The binder in this study covers a patch of strands and loops on CcmA, a Treponema protein involved in cell shape determination, along with the target's N-terminal segment. The patch mixes hydrophobic side chains with charged and polar ones, and the binder is a 120-residue nanobody.

Target sequence: MAFKIDDISINTIIGGGSAIQGNIKVNGFVRVDGDIDGNLDTDGNIIIGENARIRGNVNAKAIIVGGIILGDVFANESVKLLSKAAVVGDIVTHKVQIDDNALFHGNCIAVKDDEEYTRLSSEFLQSKAIKQKAAL

Starting nanobody: QVQLQESGGGLVQAGGSLRLSCAASGSNTSDLSMGWYRQAPGKEREQVAGIITDGFTGYADSVKGRFTISRDNDTVYLQMNSLKPEDTAVYYCAARDALLPYYSDTDPYWGQGTQVTVSS

The predicted pose of the binder on its target:
């Protein structure tokens, strides 16, 4: 049995046992229970279940992390790491919560509003792009 | 090993309001998705509302705009406004691990229920 979450139905479910290689851009609310090697972008919210493993960046309005992310997390409104979560990378968000036993290694960049979020997330991505070119 | 304790039910006139509370205790309660179901006499139990945290909520169509679910740590509240006689039911708090796969076949934890009666 599953609870319905939010007034808007979940638009995309990546089920347990799935493995996706490539970038994913969707609209709306996303539930991830499988593996992703690539970036995940949505204009809605994301829940990452305890068995999910993502290698890449995640961009959403709000994100609940219950699994593993190796990459950066961009969420305008909030990021919450639940007890089984592990994030290795940077978090850019207005509000962050890290529950007991969650693992986080990286920088947390807290922003005060949407305008600052847009500016700092753009500057952060530009900084990473410059570093990647220099390493080539 | 999760226990749920409801409170706040009662008798109210149509158009009135009630606020239900559900306190969760046990291990790993911060990982819970929590919510409310209701069952009227002779009907099947139906989901009313659910919440993980702010911004991660859902409502049955029959209560949208009238009911608001909220959460403070391990306590979930259901604010019920503009109550109708059709809202008369036993309201059950329910919880499950929000991190388990979406399609997992895992029974929720249930509270004992609280009666809500809306008189015309």

Nothing here is measured in a laboratory: every structure and every outcome comes from a computational prediction. Residues are numbered sequentially along each chain, without an antibody numbering scheme. Substitutions are always in the binder, and each round tests them against the working design, the best one so far.

## Round 1

Binder G35 grazes target F3, while Y102 in CDR3 rests against target I10 and I13 and hydrogen-bonds through its backbone to D33. What does G35L/Y102S do?

Result: Predicted binding is far weaker, with no reliable pose. Serine probably cannot cover the isoleucines as a ring does, though leucine may also crowd position 35. The starting design stays.

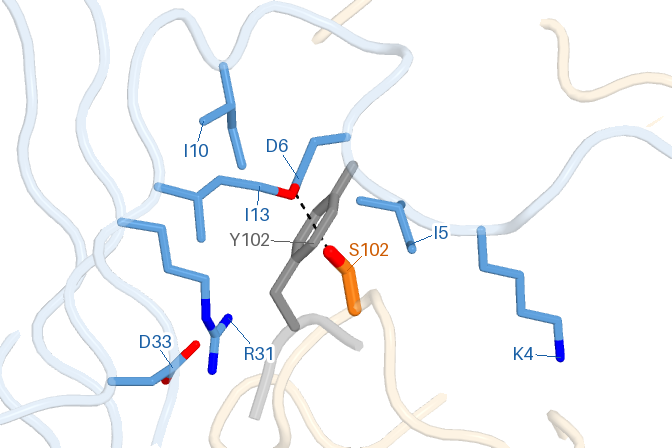
Y102S near target I10, I13 and D33, with the old side chain gray, the new one orange and target residues blue. Each close-up shows one of several predicted models, with close polar atoms joined by dashes; the description keeps to bonds found in a majority of the models.

## Round 2

Binder S30 in CDR1 lies at the edge of target L82 and D99, and L100 in CDR3 makes a backbone hydrogen bond to target R31. How does S30N/L100K fare?

Result: It comes out ahead in the prediction and becomes the working design. K100 keeps the backbone bond and forms a salt bridge with target E50, which may help despite the like charge of target K84 nearby. N30 remains peripheral.

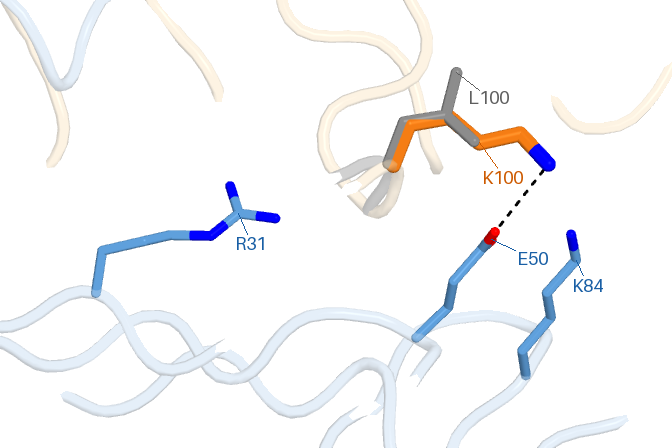
L100K beside target R31, E50 and K84.

## Round 3

In CDR2, binder I51 has no steady target contact, while F56 nestles among target F29, N45, I46, I47, A62, I63 and I64. What follows from I51Y/F56N?

Result: The pair is predicted to destabilize the complex and is dropped. N56 hydrogen-bonds to target N45 but leaves the rest of the pocket, Y51 makes no steady contact, and the pose shifts. A polar bond seems a poor trade for broad hydrophobic packing.

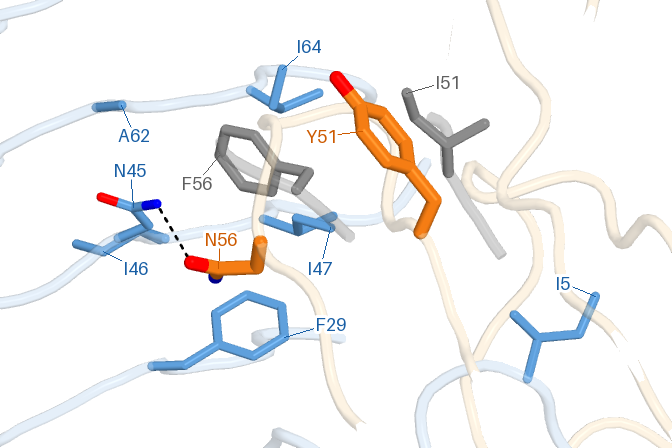
I51Y/F56N with target I5, F29, N45, I47 and I64.

## Round 4

Binder N30 is still peripheral. L99 in CDR3 lies against target E50, G66 and L82, and its backbone hydrogen-bonds to R31 and E50. Does N30Q/L99R help or hurt?

Result: It is predicted to be strongly deleterious and is discarded. No dependable pose emerges, but a long, charged arginine plausibly fits badly where leucine meets target L82.

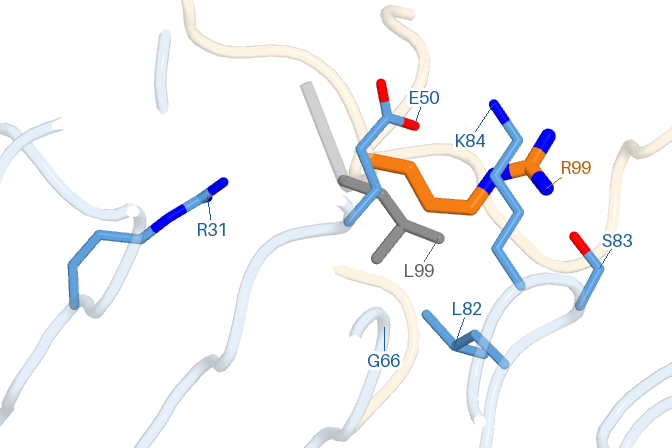
L99R, laid onto the earlier design's pose, near target R31, E50, G66 and L82.

## Round 5

Binder Y59 in CDR2 has no steady contact, and Y102 touches target I10, I13 and D33. What is the effect of Y59A/Y102F?

Result: Predicted binding is weaker, so the working design stands. F102 keeps the isoleucines and meets target D7 and R31, but the backbone bond to D33 disappears. A59 only brushes target I8. The ring may sit differently without its hydroxyl, or Y59 may have supported the binder's fold.

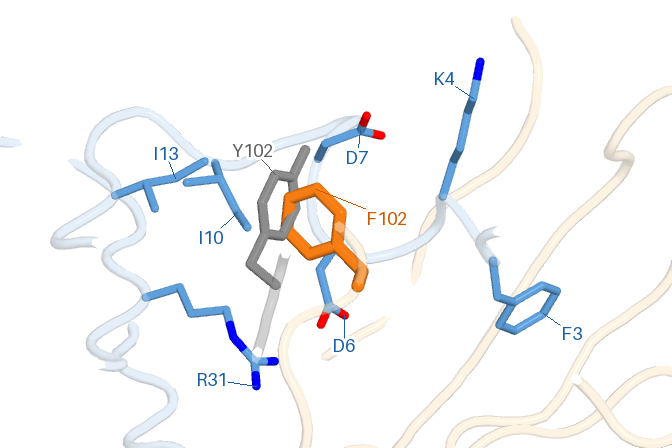
Y102F among target D7, I10, I13 and R31.

## Round 6

The backbones of binder A98 and K100 both bond to target R31, and K100 pairs with target E50. How does A98I/K100L compare?

Result: It comes out behind in the prediction and is not kept. I98 reaches target L82, but the salt bridge goes, the pose shifts, and binder L99 loses its backbone bond to R31. Isoleucine's bulk, the return to leucine or both may unsettle the loop.

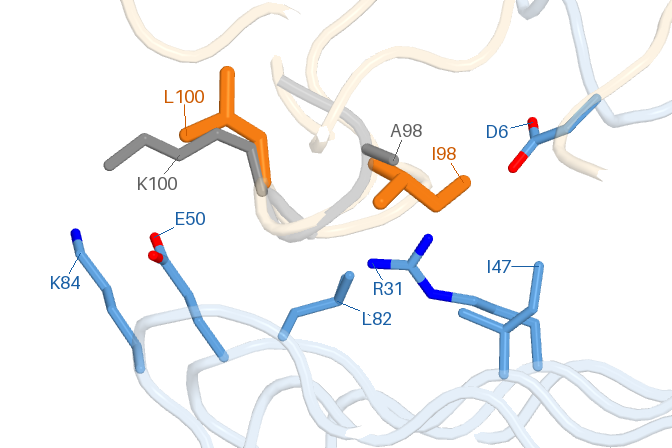
A98I/K100L near target R31, E50 and L82.

## Round 7

Binder I52 in CDR2 contacts target I5 and I64, while Y103 in CDR3 leans on target I13. What happens with I52W/Y103S?

Result: The prediction shows a severely destabilized complex with no credible pose, and the pair is dropped. Tryptophan may be too large for its site, and serine too small to cover I13.

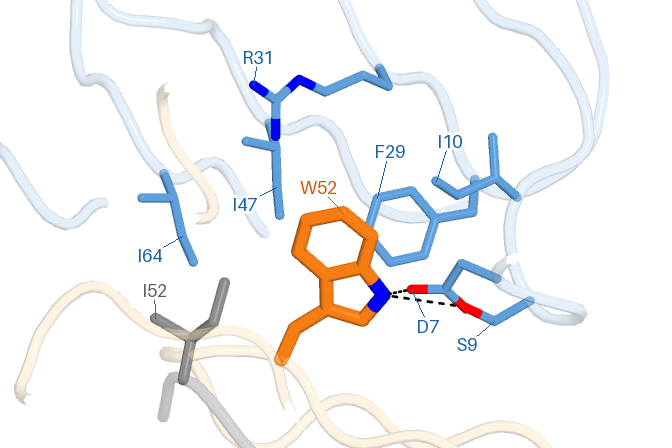
I52W near target F29, R31, I47 and I64.

## Round 8

Binder G58 in CDR2 just reaches target I5, and L99 sits against target E50, G66 and L82. Where does G58Y/L99Y land?

Result: It lands far behind in the prediction, without a trustworthy pose, and is set aside. Either ring could overfill a space that suited a smaller residue.

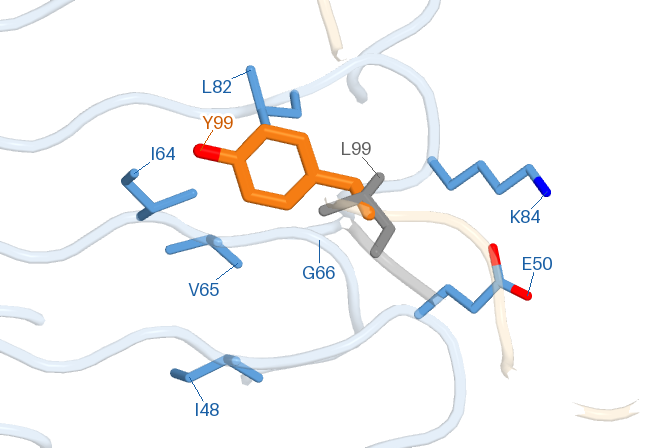
L99Y, laid onto the earlier design's pose, near target E50, G66 and L82.

## Round 9

Neither binder I51 nor S104 in CDR3 touches the target steadily. What comes of I51V/S104R?

Result: It is predicted to be deleterious and is not carried forward. V51 skims target I5, and R104 finds no steady partner. Elsewhere some packing is gained, but binder D31 loses its bond to the target S83 backbone and binder Y103 leaves target I13. The effect appears indirect.

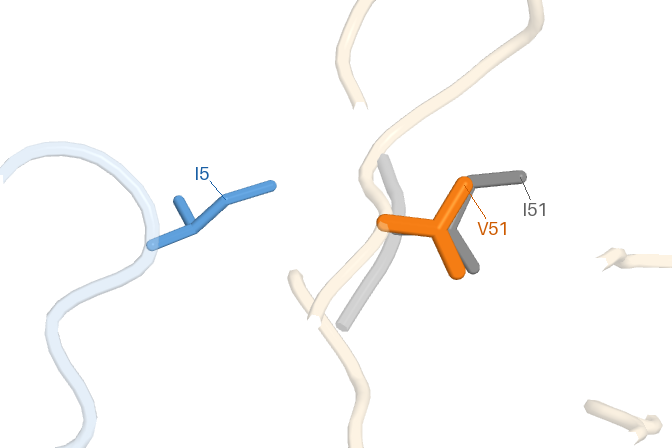
I51V beside target I5.

## Round 10

Binder T57 in CDR2 lightly touches target I5, and P101 in CDR3 rests against target D33. How does T57V/P101D turn out?

Result: Predicted binding is stronger, and this becomes the working design. D101 gains a hydrogen bond to target N51, which may offset its like charge next to D33. V57 only grazes target I5 and D7, but its share cannot be separated.

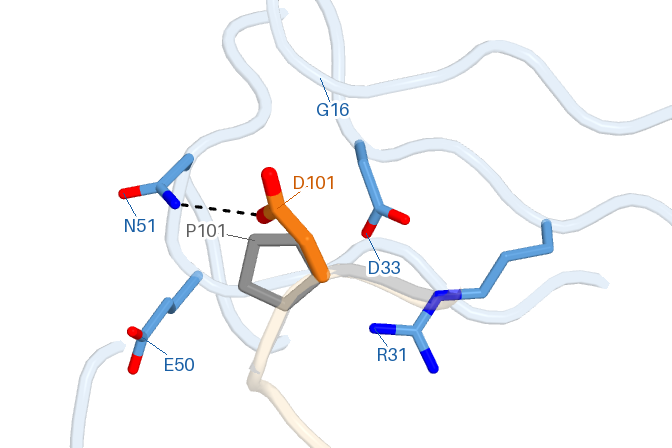
P101D near target D33 and N51.

## Round 11

Binder N28 in CDR1 brushes target S83, and F56 occupies the pocket around target I47 and I64. What does N28T/F56M do?

Result: It is predicted to destabilize the complex and is dropped. T28 has no steady contact. M56 keeps target N45, A62, I63 and I64 but loses F29, I46 and I47, suggesting that a flexible chain fills this pocket less well than a flat ring.

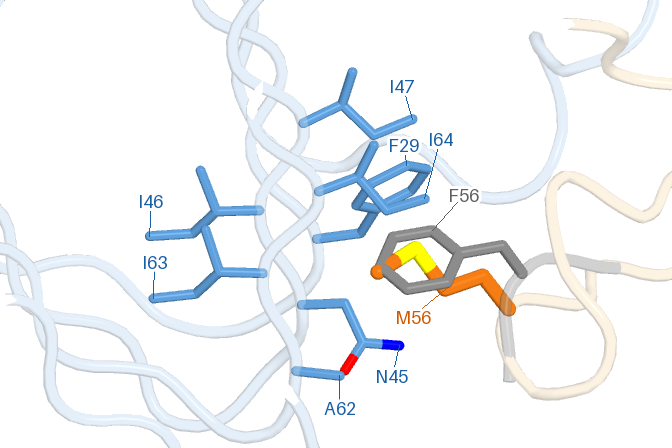
F56M among target F29, N45, I47 and I64.

## Round 12

Binder G35 lies just within reach of target F3, and G58 of target I5 and D7. Is G35E/G58T a gain or a loss?

Result: Predicted binding is much weaker, so both glycines stay. The new side chains make only glancing contact, while binder Y37 and R96 lose target F3 and binder I52 loses target I5. The added bulk may displace the target's N-terminal segment.

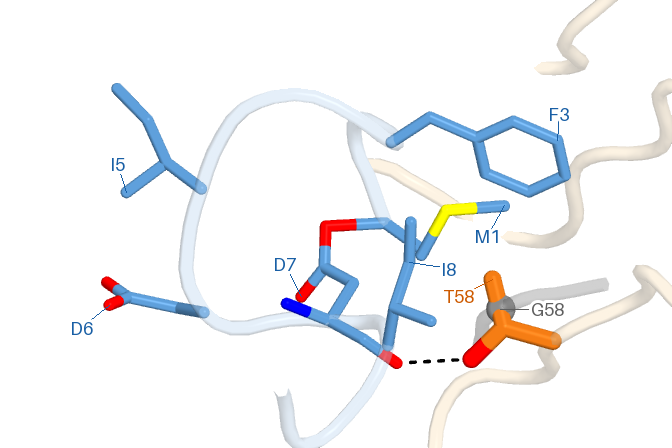
G58T near target F3, I5, D7 and I8.

## Round 13

Binder A98 and K100 hold target R31 through their backbones, and K100 forms its salt bridge with target E50. What follows from A98V/K100P?

Result: The pair is predicted to stabilize the complex and becomes the working design. Both backbone bonds survive, V98 meets target L82, and binder N30 gains a hydrogen bond to target D99. The salt bridge is lost, so it is not essential. Valine may fill a small gap while proline stiffens the loop.

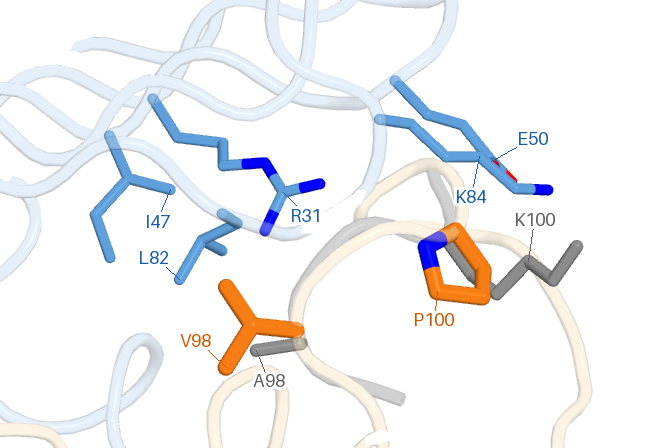
A98V/K100P near target R31, E50 and L82.

## Round 14

Binder G58 skims target I5 and I8, while V98 touches target L82 and bonds to R31 through its backbone. How does G58L/V98L fare?

Result: It comes out far behind in the prediction and is discarded. L98 keeps valine's contacts, and L58 only brushes the N-terminal segment. Binder N30, D31 and T53 lose contacts with target D99, S83 and I64, respectively, perhaps because the larger side chains nudge the binder outward.

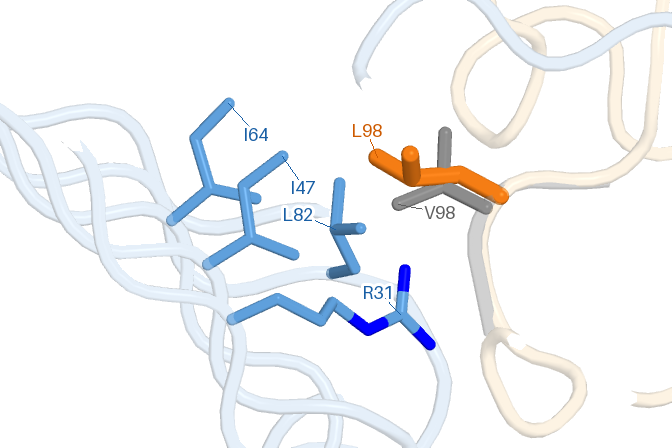
V98L near target R31, I47, I64 and L82.

## Round 15

Binder D54 in CDR2 forms a salt bridge with target K95, and G58 lies close to target I5 and I8. What is the effect of D54S/G58T?

Result: It is predicted to be strongly deleterious, yields no reliable pose and is dropped. Serine cannot keep the salt bridge, but every variant replacing G58 has fared badly, so threonine may be responsible.

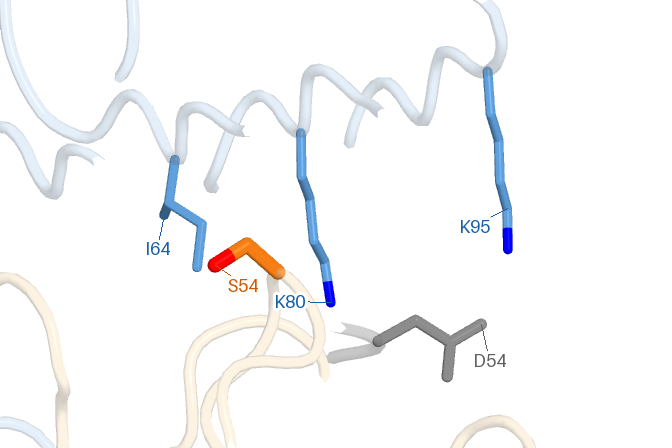
D54S, laid onto the earlier design's pose, near target I64, K80 and K95.

## Round 16

Binder F56 fills its pocket beside target I47 and I64, and the P100 backbone bonds to target R31. What happens with F56Y/P100V?

Result: Predicted binding is far weaker, and the working design stands. V100 keeps the backbone bond, but Y56 retains only target N45, I47 and I64. The hydroxyl may prevent the ring from seating fully, and losing proline may loosen CDR3.

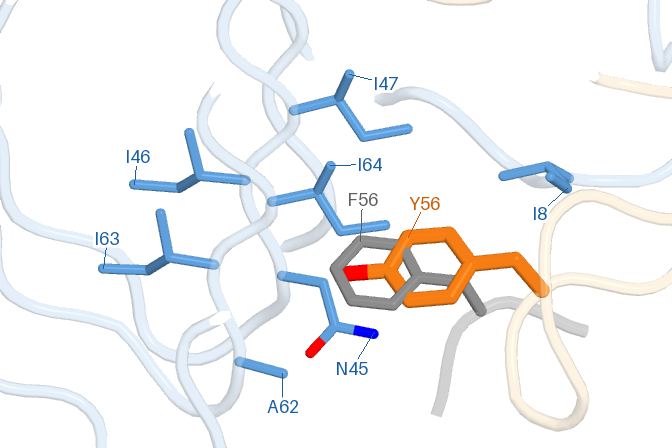
F56Y among target N45, I47, A62 and I64.

## What the target favors

The best design is the one from round 13, carrying S30N/T57V/A98V/L100P/P101D. It comes out far ahead of the start in the prediction, and its interface is modelled with confidence.

Final nanobody: QVQLQESGGGLVQAGGSLRLSCAASGSNTNDLSMGWYRQAPGKEREQVAGIITDGFVGYADSVKGRFTISRDNDTVYLQMNSLKPEDTAVYYCAARDVLPDYYSDTDPYWGQGTQVTVSS

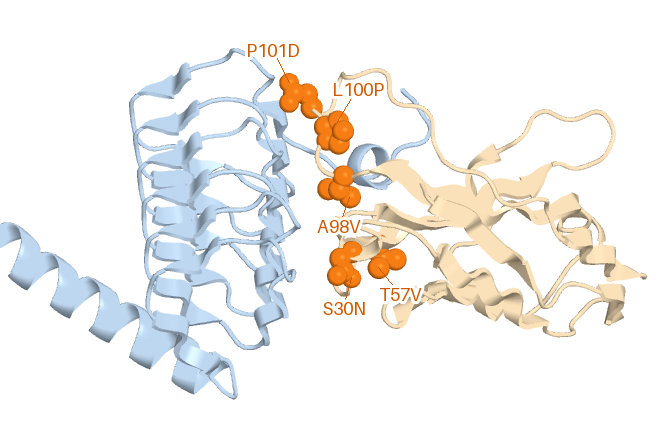
The whole final complex, with the target pale blue, the binder pale orange and side chains that differ from the start as orange spheres.

Because substitutions came in pairs, preferences at single positions are inferences. The predictions favor phenylalanine at binder position 56, in the largely hydrophobic pocket around target F29, I47 and I64, with I52 alongside. In CDR3, they favor compact valine at 98 and leucine at 99 against target L82, followed by proline at 100, with all three backbones bonding to target R31. Tyrosines at binder positions 102 and 103 cover the patch formed by target I10 and I13.

Polar partners surround these contacts in the final model: binder N30 with target D99, binder D31 with target S83, binder D54 with target K95, and binder D101 with target N51.

The predictions disfavor variants that replace the binder's glycines at 35 or 58, put larger residues at 52 or 99, go beyond valine at 98, or shrink 102 or 103 to serine. They also argue against exchanging F56, even for methionine or tyrosine.